Designing a nanobody against phosphohistidine phosphatase

The target is phosphohistidine phosphatase from Gammaproteobacteria: MKNLTLIRHAEAQPQQFFESDRDRGLTQRGLYQIEVIASQLKEKKCLPDYLLCSPAERTLQTAQLICKRLKINPKLINLNPILYSGDTEDIIKLISSLNLSLHTFIIGHNPTLSCLAQKLCPMTQSIILPTAGVISLYFDITNWDNLLTKHGRLLFFIEPGHE

The starting nanobody, numbered sequentially: QVQLQESGGGLVQAGGSLRLSCTASGRTDDISNMGWFRQAPGKEREFVATVSVYYGITDYADSVKGRFTISRDNAKNTVYLQMNSLKPEDTAVYYCAALVSELWTPPPPNQYWGQGTQVTVSS

Co-folded model of the target and the binder:
């Protein structure tokens, strides 16, 4: 049985003059969004045993703050450039290499994360992840190699700042 | 680098039991999961069991649920597979695997493999 939880980074500063996109950090609202979703993840006891994160500053800050709030060992954070620049097929291949993981978190970007969820789970077809949005999926598989053989089930969707 | 060494394989009659062990060495602080795969002649390697290091959560392939139990000794960086009620279909090379998690390490390879230990179940 496998769980996949997709998290879009929290609200980020706009790109400043001469700043690369990769270096954009979180806004104060972004920090608050993480507090909200971390509280809900804690309540749902939603914990990863493996965490893939885009190397962008906004995704790394999101991952680190989630780990801090949930008391997750930060050694679980793995930075992977595929989450910054790859497509859904690249990410699926990456997930498929982690067969020992029971619950993988992915912290990344739109549109790719929303497209990934929609490809894996028909119930998410109308969902576009907001900043700090969370989609958690369940798969009745024992091997991530079989990820595309069955549709995932939507366990929950969290929108920060939405009641 | 992580090195994995399996032991405990052998020949056993159907209905019998074996216990496999796998000891990790090297950069063991970064291991997030340990587990077992198996490969029968002419078949692809298949998942058997996993345990998460930080939470102790386990999972099993459907074909072995209720018969196999995975456990871990943190002090010795060792994972065990207790295999009960063995069937001829369980005959395979059993591979230990470890999944590594590290903040700044490029992913592949994220998973390391042992050399394998033969389990043969005779009818």
């Amino acid at each position: 049985m496998k769980n996949l939880t997709l998290i879009r980074h929290a609200e980020a500063q706009p790109q400043q003059f001469f700043e690369s996109d990769r270096d954009r950090g979180l806004t104060q609202r972004g920090l608050y969004q993480i507090e909200v979703i971390a509280s809900q993840l804690k309540e749902k006891k939603c914990l990863p045993d493996y965490l893939l994160c885009s190397p962008a500053e906004r995704t790394l800050q999101t991952a680190q703050l989630i780990c801090k709030r949930l008391k997750i060992n930060p050694k679980l954070i793995n930075l992977n450039p595929i989450l910054y620049s790859g497509d859904t097929e690249d990410i699926i291949k990456l997930i498929s290499s982690l067969n020992l993981s029971l619950h993988t978190f992915i912290i990344g970007h739109n549109p790719t994360l929303s497209c990934l969820a929609q490809k894996l789970c028909p119930m998410t077809q109308s969902i576009i992840l907001p900043t700090a949005g969370v989609i958690s999926l369940y798969f009745d598989i024992t091997n991530w190699d079989n990820l595309l053989t069955k549709h995932g089930r939507l366990l929950f969707f969290i929108e920060p700042g939405h009641e | 680098q992580v090195q994995l060494q399996e032991s405990g394989g052998g020949l056993v009659q159907a209905g019998g039991s074996l216990r496999l062990s796998c000891t990790a060495s090297g950069r063991t602080d970064d291991i997030s999961n340990m587990g077992w795969f198996r490969q029968a002649p002419g078949k692809e390697r298949e998942f058997v069991a996993t345990v998460s290091v930080y939470y102790g959560i386990t999972d099993y392939a459907d074909s072995v649920k209720g018969r196999f139990t995975i456990s871990r000794d943190n002090a010795k960086n060792t994972v065990y597979l207790q295999m009960n009620s063995l069937k001829p279909e369980d005959t395979a090379v059993y591979y230990c695997a470890a999944l590594v998690s590290e903040l700044w390490t490029p992913p592949p390879p994220n998973q390391y493999w042992g050399q394998g230990t033969q389990v043969t179940v005779s009818s």

All structures and outcomes here are computed predictions, and no binding has been measured.

What happens with N33L, L103P, P107Q and Q111E? Binder Asn33 hydrogen-bonds to target Asp49 and the Leu100 backbone, while binder Leu103, Pro107 and Gln111 meet target Leu79, Asn80 and Leu100, respectively. The mutant comes out far behind in the prediction, with no reliable placement. Proline cannot donate a backbone hydrogen bond and may spoil pairing with target Leu79, though any of the four could be responsible.

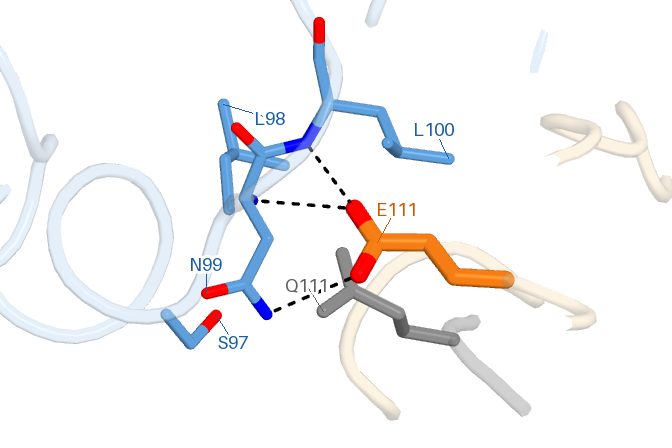
Q111E near target Ser97 to Leu100, with the old side chain gray, the new one orange and target residues blue. Throughout, dashed lines are the polar contacts of just the one model drawn; the text follows the consensus of the predictions, so the two can differ.

How about S32V and D59T, where binder Ser32 touches target Tyr50 and binder Asp59 hydrogen-bonds to the target's Met1 backbone? Predicted binding is reduced. Valine adds contact with target Leu76, but the Met1 bond disappears, as does one from binder Thr50 to target Leu100. These losses may outweigh the extra packing.

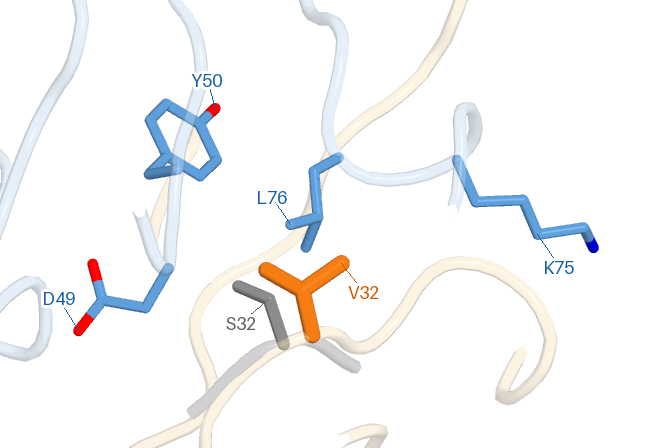
S32V beside target Tyr50 and Leu76.

What do N33H, T50I, S101T and N110L do? The original residues hydrogen-bond to target partners including Asp49, Leu100, Asn78 and Tyr50, respectively. This mutant is a much poorer predicted binder. It has no convincing docked position, perhaps because several polar contacts are disturbed together.

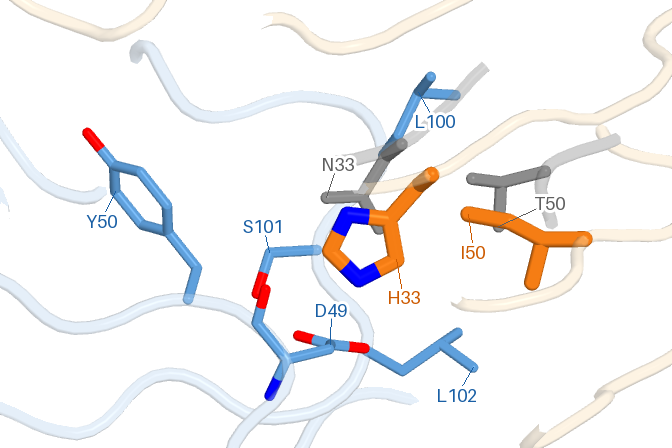
N33H and T50I near target Asp49, Leu100 and Leu102.

And N33T with S101A? Binder Asn33 bridges target Asp49 and Leu100, and binder Ser101 hydrogen-bonds to target Lys75, Leu76 and Asn78. Predicted binding is sharply reduced, and the placement is uncertain. Threonine may lack asparagine's reach and alanine has no hydroxyl, but this pair cannot separate their effects.

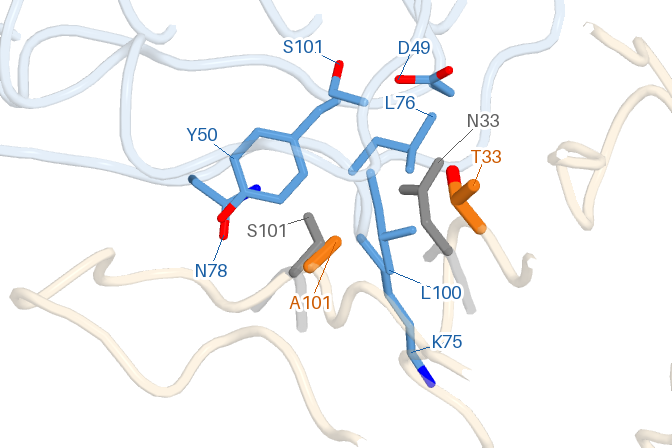
S101A and N33T near target Asp49, Leu76, Asn78 and Leu100.

What follows from S52G, D59V, L99W and P107V? Binder Leu99 nestles among target Tyr50, Leu98 and Leu100, while the other three touch target Asp49, Met1 and Asn80. The mutant underperforms badly in silico and cannot be placed with confidence. Tryptophan might crowd the site that leucine fills, although its effect is not isolated.

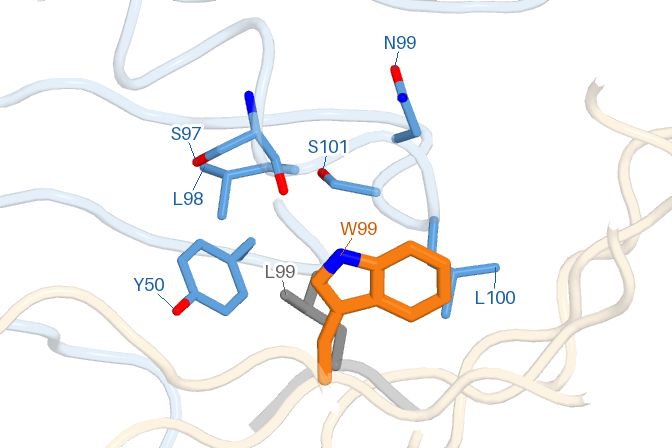
L99W, overlaid on the parent's pose, among target Tyr50, Leu98 and Leu100.

How do I57R and P107G fare? Binder Ile57 rests against target Leu102, and binder Pro107 against target Asn80. The modelled interaction gets much stronger, and this mutant becomes the parent. Arginine keeps the Leu102 contact, while the backbones of binder Gly107 and Thr105 now hydrogen-bond to target Asn80. Glycine's flexibility may let the CDR3 loop settle, though arginine could contribute too.

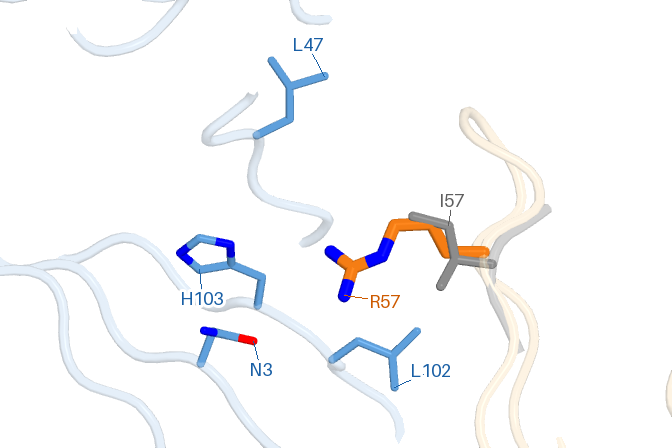
I57R near target Asn3 and Leu102.

What about M34R and L99I? Binder Met34 only grazes target Leu100, whereas binder Leu99 contacts target Tyr50, Leu98, Leu100 and Ser101. The mutant comes out behind in the prediction. Arginine stays peripheral and isoleucine loses target Ser101, suggesting that side-chain shape matters at binder position 99.

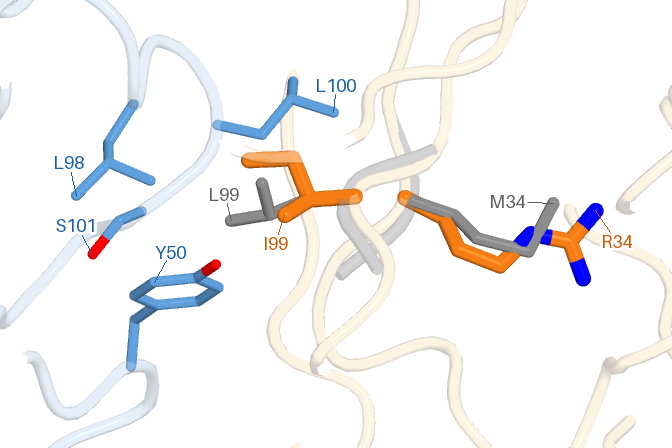
L99I and M34R near target Tyr50, Leu100 and Ser101.

Where do A98P and E102D lead? Binder Ala98 brushes target Leu100, and binder Glu102 bonds through its backbone to target Asn78. Predicted binding is greatly reduced. No dependable complex emerges to explain why, but proline might distort the base of CDR3.

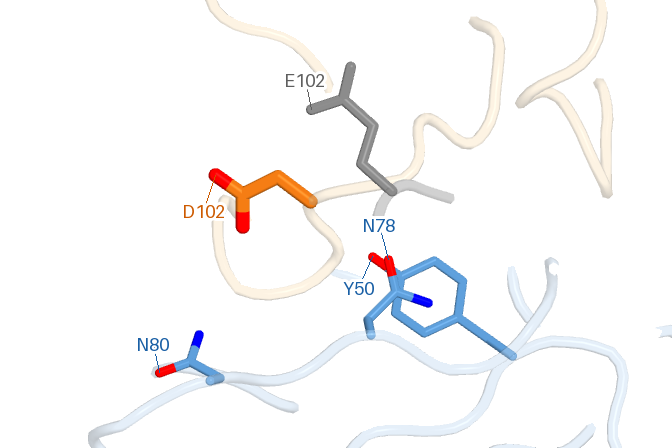
E102D, overlaid on the parent's pose, near target Asn78 and Asn80.

What if T105V and P106V are combined? Binder Thr105 hydrogen-bonds to target Asn78, Leu79 and Asn80, and binder Pro106 lies against target Pro81. The modelled interaction gets weaker. Of these contacts, only the backbone bond to Leu79 survives. Valine resembles threonine but lacks its hydroxyl, which probably suits the asparagine-lined stretch less well.

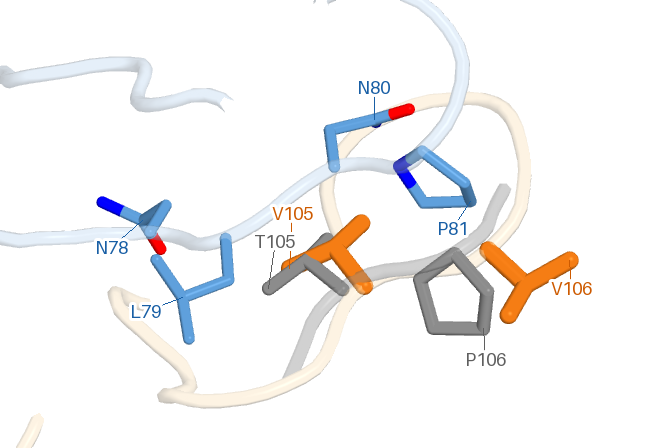
T105V and P106V along target Asn78 to Pro81.

What comes of D30S, S101A, L103Y and P106L? Binder Asp30 forms a salt bridge with target Lys75, and the others meet target Asn78, Leu79 and Pro81, respectively. Predicted binding is improved, and all four substitutions carry forward. Binder Asp29 takes over the salt bridge, alanine packs against target Tyr50 and Leu76, and tyrosine and leucine preserve their predecessors' contacts. The new packing may help. Since S101A is tolerated here, N33T becomes the likelier culprit in their earlier pairing.

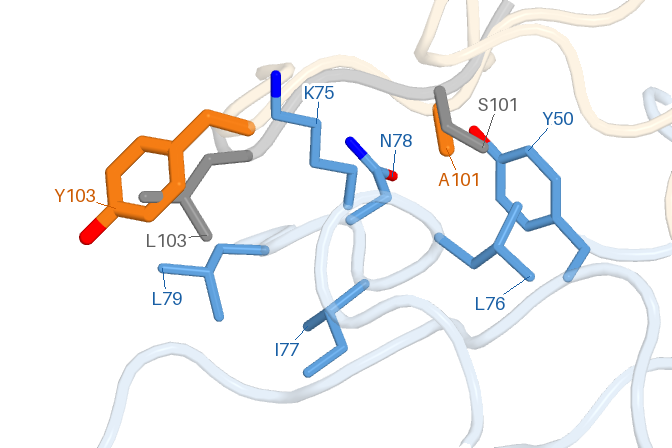
S101A and L103Y near target Tyr50, Leu76 and Leu79.

How does the parent respond to S32H, N33T, Y55F and Y103R? Binder Ser32 skims target Asp49, to which binder Asn33 hydrogen-bonds, and the tyrosines contact target Leu47 and Leu79. The mutant falls far behind in the prediction, without a trustworthy pose. N33T is again a suspect, although three other changes accompany it.

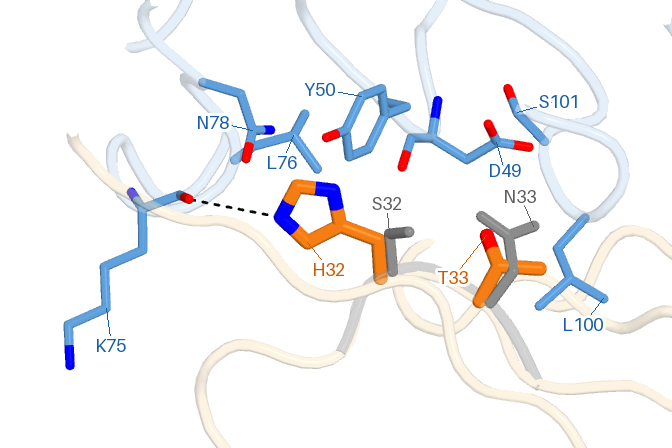
S32H and N33T near target Asp49, Tyr50 and Leu100.

What is the effect of Y54S and Y103W? Binder Tyr54 hydrogen-bonds to target Asn73 and touches target Leu76, while binder Tyr103 lies along target Leu79. This mutant outperforms the parent in silico and replaces it. Tryptophan keeps the backbone pairing and also reaches target Leu60, plausibly burying more hydrophobic surface. Serine makes little contact, but the backbone of binder Asp29 picks up target Asn73.

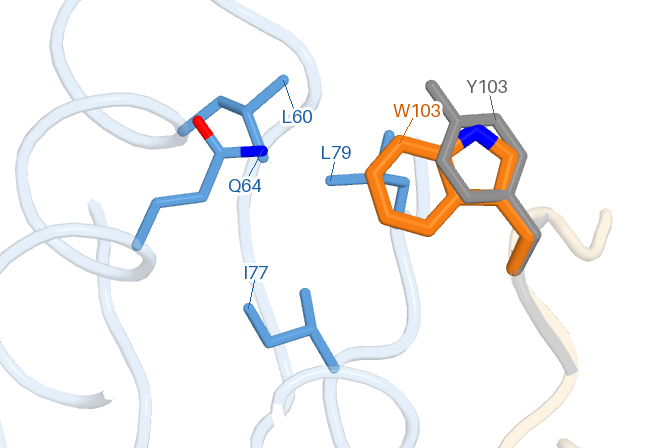
Y103W beside target Leu60 and Leu79.

What about E102T and G107L, at residues whose backbones bond to target Asn78 and Asn80? The result is a much poorer predicted binder. Threonine keeps its bond, but leucine makes no lasting contact, and binder Trp103 loses target Leu60. The loop may need glycine to adopt the parent's shape.

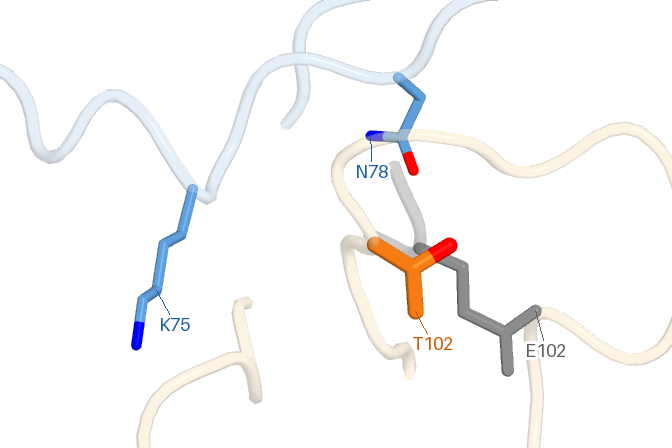
E102T near target Lys75 and Asn78.

How do N33P, R57S, W103Y and W104L play out? Binder Asn33 bonds to target Asp49 and Leu100, binder Arg57 bonds to target Asn3, and the tryptophans together cover target Leu60, Leu79 and Pro81. The modelled interaction gets far weaker. Leucine retains the contacts at binder position 104, but those hydrogen bonds and the Leu60 contact vanish, which probably explains much of the decline.

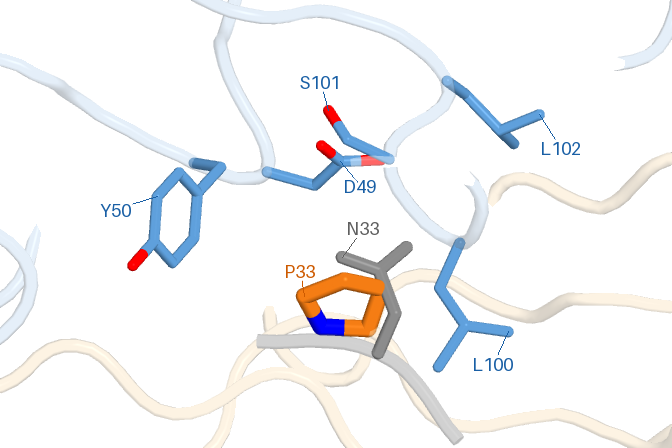
N33P near target Asp49 and Leu100.

What do L99Y and P109V bring? Both original residues touch target Tyr50 and Leu98, and the proline also reaches target Leu94. The mutant underperforms heavily in silico. Tyrosine adds hydrogen bonds to the target backbone at Ser97, Asn99 and Leu100, yet loses target Ser101, while valine retains only target Leu98. The extra bonds apparently cannot make up for the altered packing.

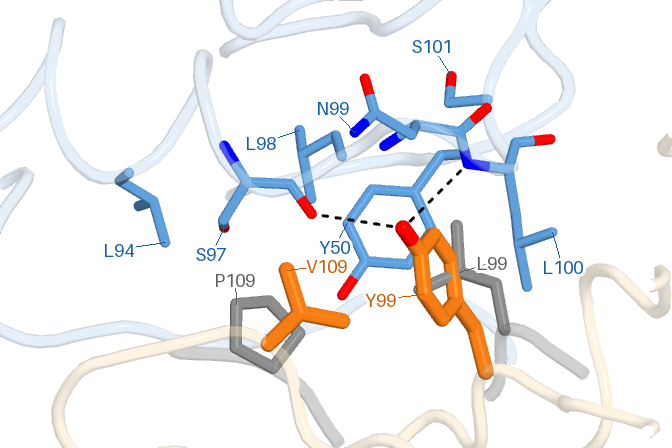
L99Y and P109V among target Tyr50, Leu94, Leu98 and Leu100.

The best design, far ahead of the start in the prediction, carries D30S, Y54S, I57R, S101A, L103W, P106L and P107G: QVQLQESGGGLVQAGGSLRLSCTASGRTDSISNMGWFRQAPGKEREFVATVSVSYGRTDYADSVKGRFTISRDNAKNTVYLQMNSLKPEDTAVYYCAALVAEWWTLGPPNQYWGQGTQVTVSS

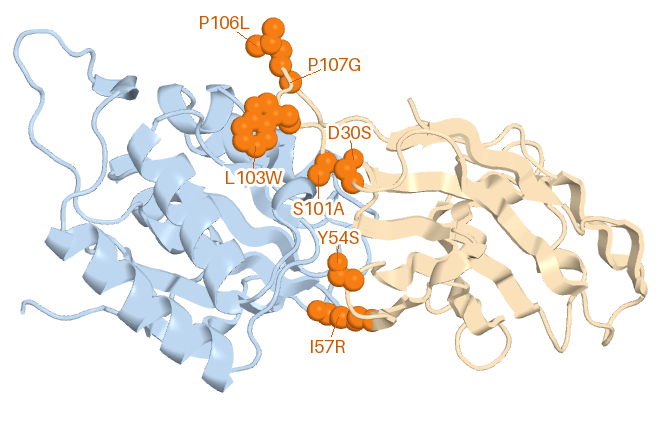
The final complex, with the target pale blue, the binder pale orange and side chains that differ from the start as orange spheres.

The predictions favor a binder whose CDR3 backbone hydrogen-bonds along target Asn78 to Asn80. On the binder, that goes with a large aromatic at 103 reaching target Leu60, a threonine hydroxyl at 105 and glycine at 107. They also favor nonpolar Leu99, Ala101 and Pro109 on the binder around target Tyr50. Polar anchors complete the interface, with binder Asn33, Arg57, Asp59 and Asp29 engaging target Asp49, Asn3, Met1 and Lys75, respectively.

The predictions argue against replacing binder Asn33 or Leu99, removing the polar groups at binder positions 59 and 105, or adding bulk at 107. Because every mutant combines substitutions, these preferences for individual positions remain inferences.